Nanobody mutations at the surface of a bacterial TIGR01741 family protein

The target is a bacterial protein of the TIGR01741 family, and the sequence used here may be just one domain of it. The site is a helical face, mixing charged side chains with aromatic and other hydrophobic ones, together with a neighbouring strand and a short acidic loop. The binder is a nanobody (VHH). All structures and binding effects below are model predictions, so experiments might show something different.

Target sequence: MTFEEKQSEMYNKIANEISGMIPVEWEKVYTIAYLDDEGGEVVFNYTKPGSDELNYYTDISRDYNISEKIFDDLWMNLYYLFMNLRDLFK

Starting nanobody: EVQLVESGGGLVQPGGSLTLSCAASGSSISFYPMAWYRQAPGKKRELVAGIISSGGTHYADSVKGRFTISRDNAKNSVYLQMNSLRAEDTAVYYCAVQRPRVRLSDHWGQGTLVTVSS

Predicted complex (target, then binder):
């Protein structure tokens, strides 16, 4: 698998993970990761179809009654995907 | 407040195996992701393996297929099975509680030393 094919596969995995964390239809997602060797933070915001209003990933658990434990596990999976993406460029 | 004690390190030949243990006390780890990190001399500490509260696992590419992280919430413990060990696996290994969306604490225990040498 070429570097470009690995990169594309990883972008798709990240997109699919974020899509699974958003329990409603969405139009655009904006995401960024701040990673170092001992941890990091991954954030994402999304818009709903027909609106430019930003919805914050930190509100999903409360707004849609998803248990914090379940949401934290999903966030950890996303964090690990970003860690793997970072390691591809090392 | 959780206290973590690592054990099971030692001297082993290349191709050998070790099982590391992490005993937690003070609080239950059942609700938290757990991880193993390692630090070789002159290198930065790096994530080796992680396990989320529901049991899903992640591994660094350098150990994938050779190492297995597991947890036993009833014993309040986390394990790292290390197989097919190589010289580059030589490091001090640390167990840690991961807190989603919060940076890990700077509190690291003494760890357990794994030396892979002929």
């Amino acid at each position: 698998m070429t570097f470009e094919e690995k990169q594309s596969e990883m972008y798709n995995k990240i997109a699919n993970e974020i899509s699974g964390m958003i329990p409603v239809e969405w139009e655009k997602v904006y995401t960024i990761a701040y990673l170092d060797d001992e941890g990091g933070e991954v954030v994402f915001n999304y818009t709903k179809p027909g609106s430019d209003e930003l919805n914050y990933y930190t509100d999903i658990s409360r707004d849609y009654n998803i248990s914090e434990k379940i949401f934290d596990d999903l966030w950890m999976n996303l964090y690990y995907l970003f860690m793997n993406l970072r390691d591809l460029f090392k | 407040e959780v206290q973590l004690v690592e054990s099971g390190g030692g001297l082993v030949q290349p191709g050998g195996s070790l099982t590391l243990s992490c005993a937690a006390s003070g609080s239950s780890i059942s609700f938290y992701p757990m991880a193993w990190y390692r630090q070789a001399p002159g290198k930065k500490r790096e994530l080796v393996a992680g396990i989320i509260s529901s049991g899903g696992t992640h591994y660094a590419d350098s150990v994938k297929g050779r190492f297995t992280i597991s947890r036993d919430n009833a014993k309040n413990s986390v394990y790292l099975q290390m197989n097919s060990l190589r010289a580059e696996d030589t490091a001090v290994y640390y167990c840690a509680v991961q807190r989603p969306r919060v940076r890990l604490s700077d509190h690291w225990g003494q760890g357990t030393l794994v030396t892979v040498s002929s």

Residues are numbered sequentially along each chain, not by an antibody scheme. Each mutant is made from, and compared with, the best design so far, which is called the parent sequence.

1. H58M, in CDR2, is predicted to be deleterious, so the starting design remains the parent sequence. The binder's His58 hydrogen-bonds to target Asn77 and rests against target Tyr80. Methionine has neither the ring nor the polar nitrogens, which may be the problem, but the model cannot place this mutant with confidence and there are no new contacts to inspect.

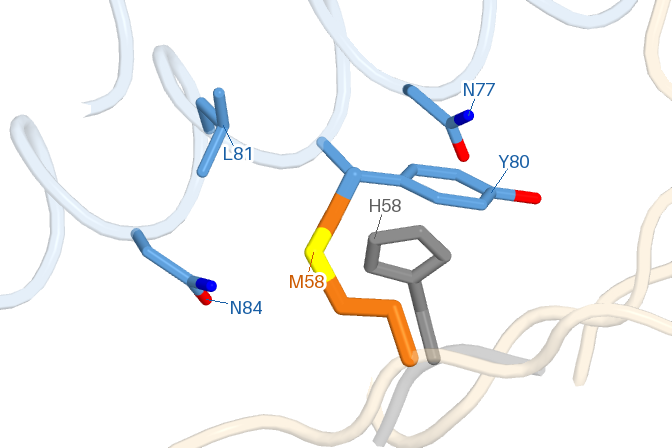
H58M beside target Asn77, Tyr80, Leu81 and Asn84, with the old side chain in gray, the new one in orange and target residues in blue. Dashes in these pictures mark polar contacts in a single prediction; the description keeps to bonds found in a majority of the models.

2. H58L ranks far worse than the parent sequence and is dropped. Again no reliable bound arrangement emerges. Leucine is hydrophobic enough to lie against target Tyr80, but it is not flat and its side chain cannot hydrogen-bond to target Asn77. Taken with methionine, this suggests that hydrophobicity alone does not replace histidine here.

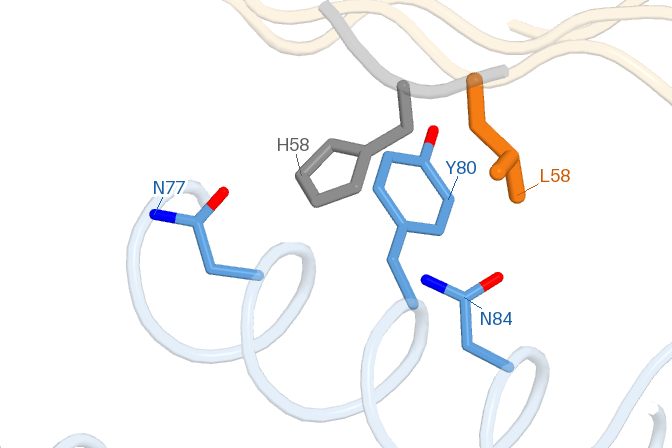
H58L with target Asn77, Tyr80 and Asn84.

3. S53T in CDR2 and R103K in CDR3 together give higher predicted affinity, and both are carried forward. The binder's Ser53 hydrogen-bonds to target Asp73 through its backbone and its side chain. Thr53 preserves that arrangement and, with its extra methyl group, also fits against target Lys69 and Asp73. Meanwhile the binder's Arg103 has a salt bridge to target Asp36, whereas Lys103 finds no lasting partner. The closer fit of threonine is a tempting explanation, but neither mutation is tested alone, so the credit belongs to the pair.

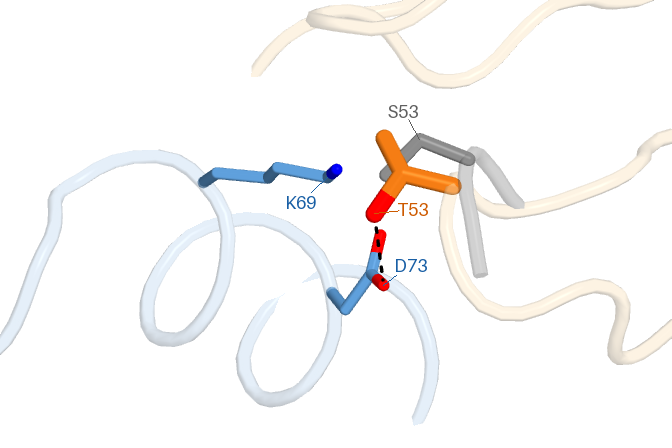
S53T next to target Lys69 and Asp73.

4. With T53E, predicted binding is much weaker, and threonine stays. The new glutamate forms a salt bridge to target Lys69, but it gives up the hydrogen bonds to target Asp73 and puts a negative charge close to that carboxylate. The binder's neighbouring Ser54 also loses its backbone bond to Asp73. Disrupting this polar cluster probably costs more than is recovered at Lys69, or from a new salt bridge between binder Arg45 and target Glu38.

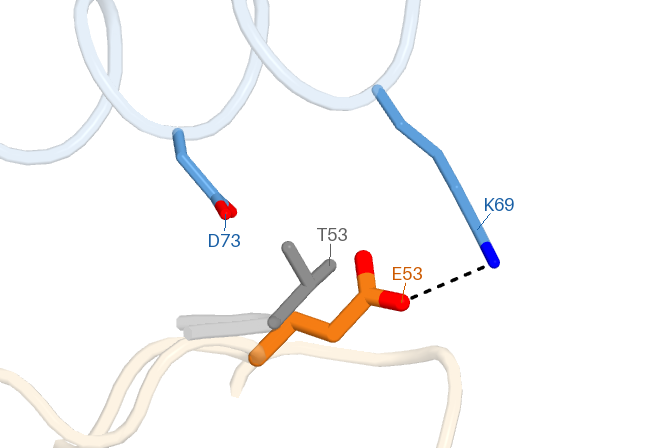
T53E with target Lys69 and Asp73.

5. I52N, also in CDR2, makes the nanobody much less likely to bind, by the model, and is not kept. In the parent sequence, Ile52 lies against target Asp73 and Met76. The mutant has no dependable modelled complex, so the reason can only be inferred: a polar amide is probably a poor substitute for a branched hydrocarbon next to a methionine.

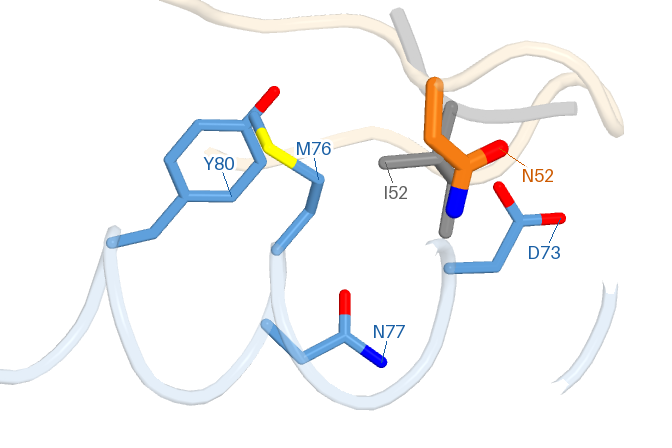
I52N among target Asp73, Met76, Asn77 and Tyr80.

6. T53Q lowers predicted affinity, leaving the parent sequence unchanged. Glutamine still touches target Lys69 and keeps the backbone hydrogen bond to target Asp73, but threonine's side-chain bond and close fit to that aspartate are gone. The penalty is smaller than with glutamate, as would be expected if both lose a useful hydroxyl and only glutamate adds charge repulsion.

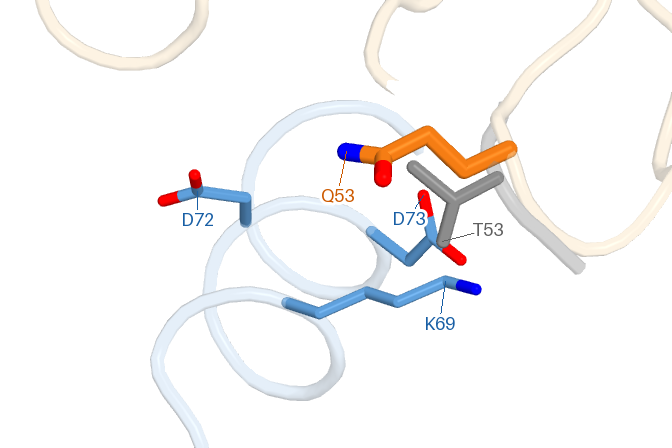
T53Q near target Lys69, Asp72 and Asp73.

7. F31D, in CDR1, is predicted to be beneficial and joins the parent sequence. The binder's Phe31 only grazes target Lys69, while Asp31 sits against it and forms a salt bridge. A large hydrophobic ring with little to do is thus exchanged for a complementary charge. Glutamate at binder position 53 reaches the same lysine, but position 31 seems able to do so without sacrificing the hydrogen bonds to target Asp73.

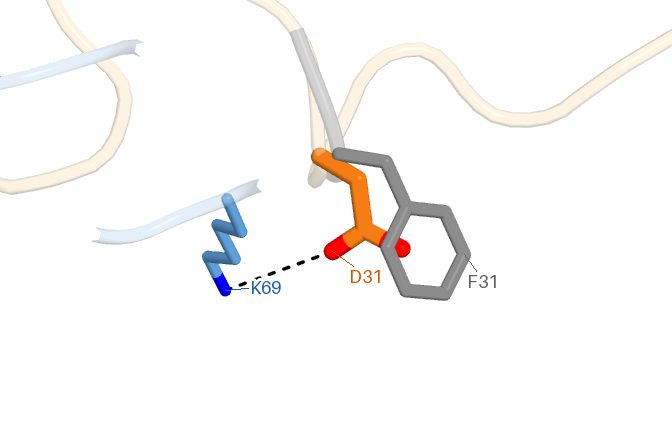
F31D beside target Lys69.

8. Predicted affinity is far lower for I52T, so isoleucine is retained. Threonine keeps the contact with target Asp73 but no longer reaches target Met76. Other packing goes too, including binder Asp31 against target Lys69 and binder Leu47 against target Tyr80, although binder Gln98 gains a hydrogen bond to that tyrosine. Threonine is branched like isoleucine but shorter and more polar, so this result and the asparagine one both point to a need for hydrophobic bulk.

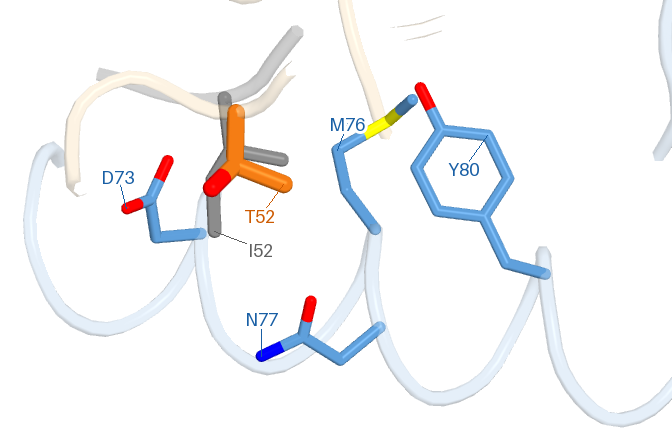
I52T with target Asp73, Met76, Asn77 and Tyr80.

9. D106H, in CDR3, strengthens predicted binding, and this mutant becomes the parent sequence. The binder's Asp106 has no consistent contact with the target, whereas His106 hydrogen-bonds to the backbone of target Glu38 in the acidic loop. Binder Lys44 gains a salt bridge to target Asp37 and binder Gln98 a hydrogen bond to target Tyr80, while the losses include a backbone bond between binder Leu47 and target Asp37. Histidine plausibly helps both by supplying a hydrogen bond and by removing a negative charge near an acidic surface.

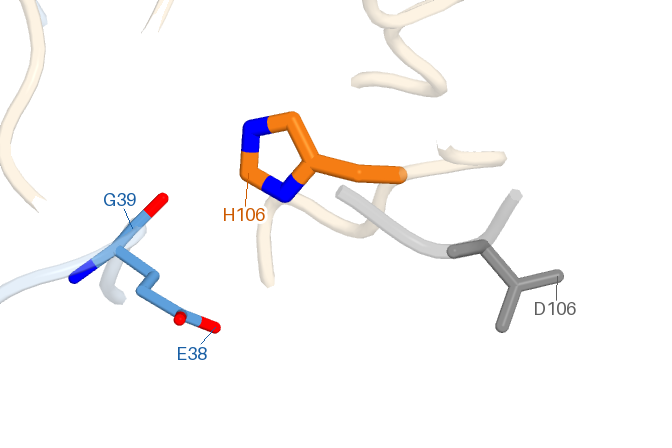
D106H next to target Glu38 and Gly39.

10. L104M, in CDR3, is predicted to be strongly deleterious and is discarded. The binder's Leu104 nestles among target Gly39, Trp75, Met76 and Tyr79, with a backbone-to-backbone hydrogen bond to target Gly40. Methionine keeps all of this, so the local contacts do not explain the drop. Further away, binder Tyr37 loses its hold on target Glu38, and binder Lys44 its salt bridge to target Asp37. The longer side chain may shift how the framework meets the acidic loop.

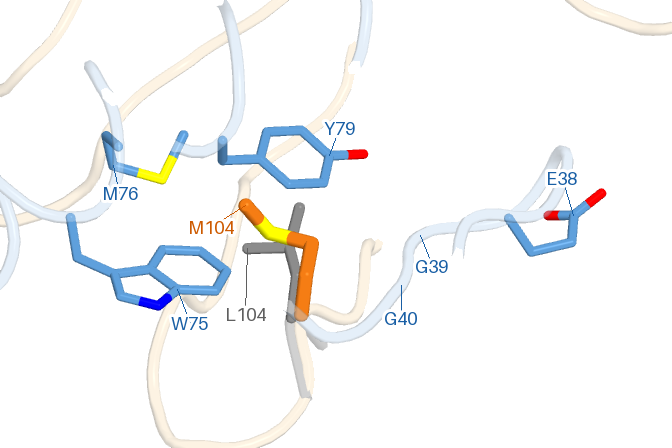
L104M among target Glu38, Gly39, Gly40, Trp75, Met76 and Tyr79.

11. V102Y, in CDR3, is predicted to be roughly neutral, and the parent sequence keeps valine. The binder's Val102 touches target Glu41, while Tyr102 instead leans on target Thr58 and makes a backbone hydrogen bond to target Tyr57. Next door, binder Arg101 trades its packing against target Phe71 and Trp75 for packing against target Glu68. The gains and losses appear to cancel.

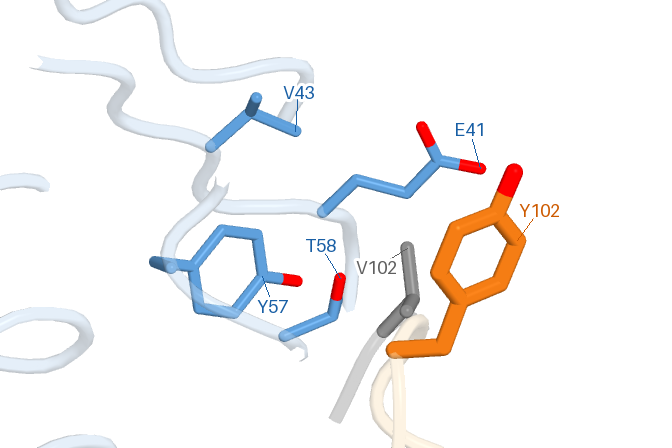
V102Y with target Glu41, Val43, Tyr57 and Thr58.

12. L104F ranks far worse, so leucine stays. Phenylalanine touches the target residues that leucine does, but the backbone hydrogen bond to target Gly40 is lost, as is the salt bridge from binder Lys44 to target Asp37. A likely reading is that the rigid ring fits between helix and loop only by displacing the binder's backbone.

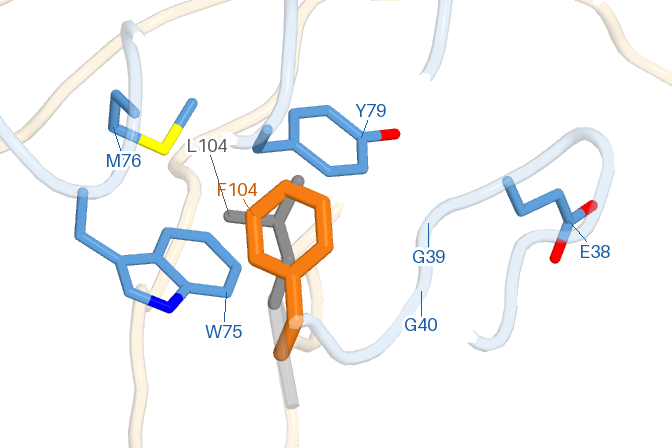
L104F beside target Glu38, Gly39, Gly40, Trp75, Met76 and Tyr79.

13. H106P gives weaker predicted binding and is set aside. Proline lies against target Glu38 but has no donor to replace histidine's hydrogen bond to that residue's backbone. Binder Gln98 also loses its bond to target Tyr80, and binder Arg101 comes away from target Phe71 and Trp75. Since proline also lacks the original aspartate's charge, histidine seems to offer more than charge removal, though proline's restricted backbone may do separate harm to CDR3.

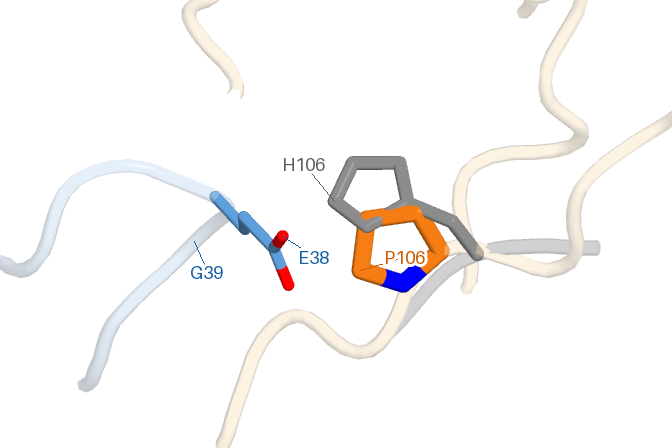
H106P with target Glu38 and Gly39.

14. By the model, L104W is much less likely to bind than the parent sequence, and it is not carried forward. Tryptophan lies along target Asp36, Glu38 and Gly39, giving up leucine's contacts with target Trp75, Met76 and Tyr79 and the backbone bond to target Gly40. Binder Tyr37 also parts from target Glu38, and binder Lys44 loses its salt bridge. The indole is apparently too large for the space that leucine fills.

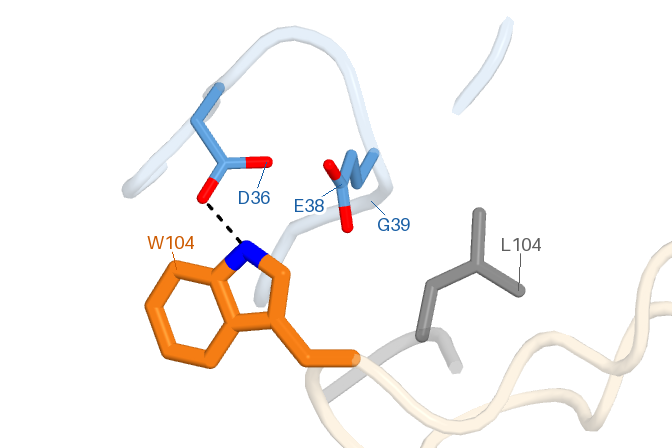
L104W near target Asp36, Glu38 and Gly39, with the old binder laid onto the new pose.

15. P100L, in CDR3, sharply lowers predicted affinity, and proline is kept. The binder's Pro100 sits against target Asp72, Trp75 and Met76. Leucine, although larger, misses the methionine, and the adjacent binder Arg101 loses both its salt bridge to target Asp72 and its contact with target Phe71. Proline probably serves as a compact packing surface and also holds the loop in a shape that positions the arginine.

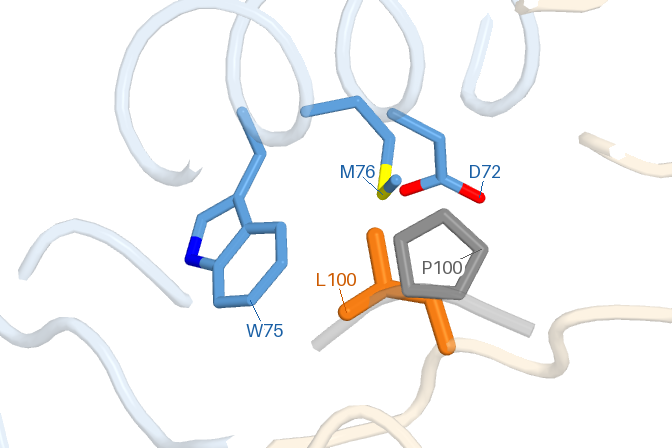
P100L with target Asp72, Trp75 and Met76.

16. G50A, in CDR2, is predicted to be highly deleterious and is dropped. The binder's Gly50 only brushes target Tyr80, and alanine makes fuller contact with it. However, binder Tyr37 loses its hydrogen bond to the backbone of target Glu38, and binder Thr53 no longer fits closely against target Lys69 and Asp73. The added methyl may act as a wedge, filling room that the target's tyrosine needs for the rest of the interface to close.

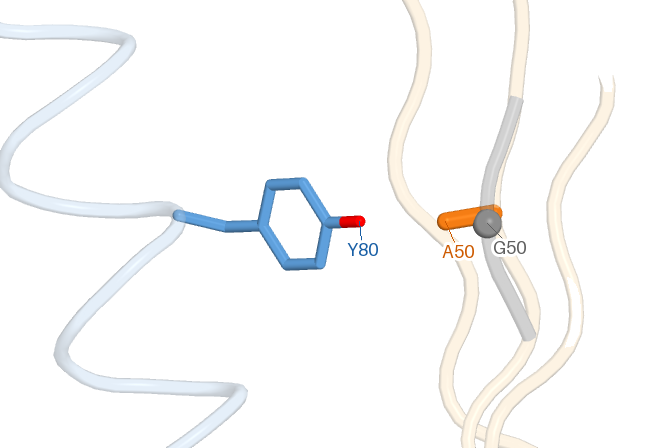
G50A beside target Tyr80.

The best design overall is mutant 9, which carries F31D, S53T, R103K and D106H. It ranks far better than the starting nanobody, and its interface is modelled with confidence.

Final nanobody: EVQLVESGGGLVQPGGSLTLSCAASGSSISDYPMAWYRQAPGKKRELVAGIITSGGTHYADSVKGRFTISRDNAKNSVYLQMNSLRAEDTAVYYCAVQRPRVKLSHHWGQGTLVTVSS

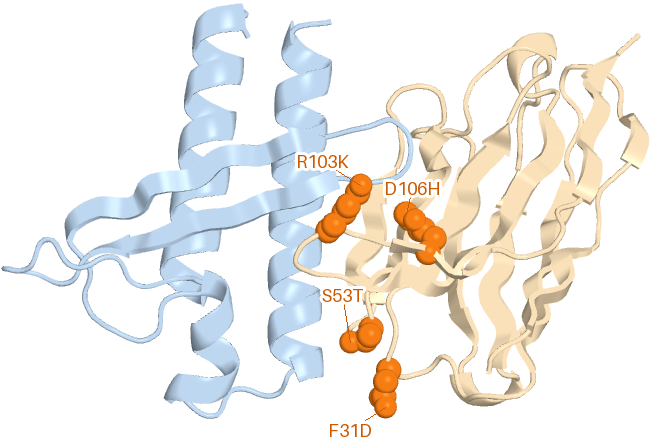
The whole final complex, with the target in pale blue, the binder in pale orange and the side chains that differ from the start as orange spheres.

For this target, the predictions favor closely fitted hydrophobic residues around its Trp75, Met76, Tyr79 and Tyr80. On the binder, that means isoleucine at 52, proline at 100 and leucine at 104, with histidine at 58 and glycine at 50 beside target Tyr80. Binder position 102 looks more forgiving, accepting either valine or tyrosine.

Around that core, they favor matched polar partners: an aspartate at binder position 31 for target Lys69, small hydroxyl side chains at binder positions 53 and 54 for target Asp73, and binder Arg101 for target Glu68 and Asp72. The target's acidic loop is met by the binder's His106 and its framework residues Tyr37, Lys44, Arg45 and Trp108.

The binder changes to avoid, according to the model, are small polar residues at 52, long or acidic side chains at 53, aliphatic replacements at 58, proline at 106, and extra bulk at 50, 100 or 104. A new local contact tends not to pay when it comes with the loss of hydrogen bonds and packing elsewhere in the interface.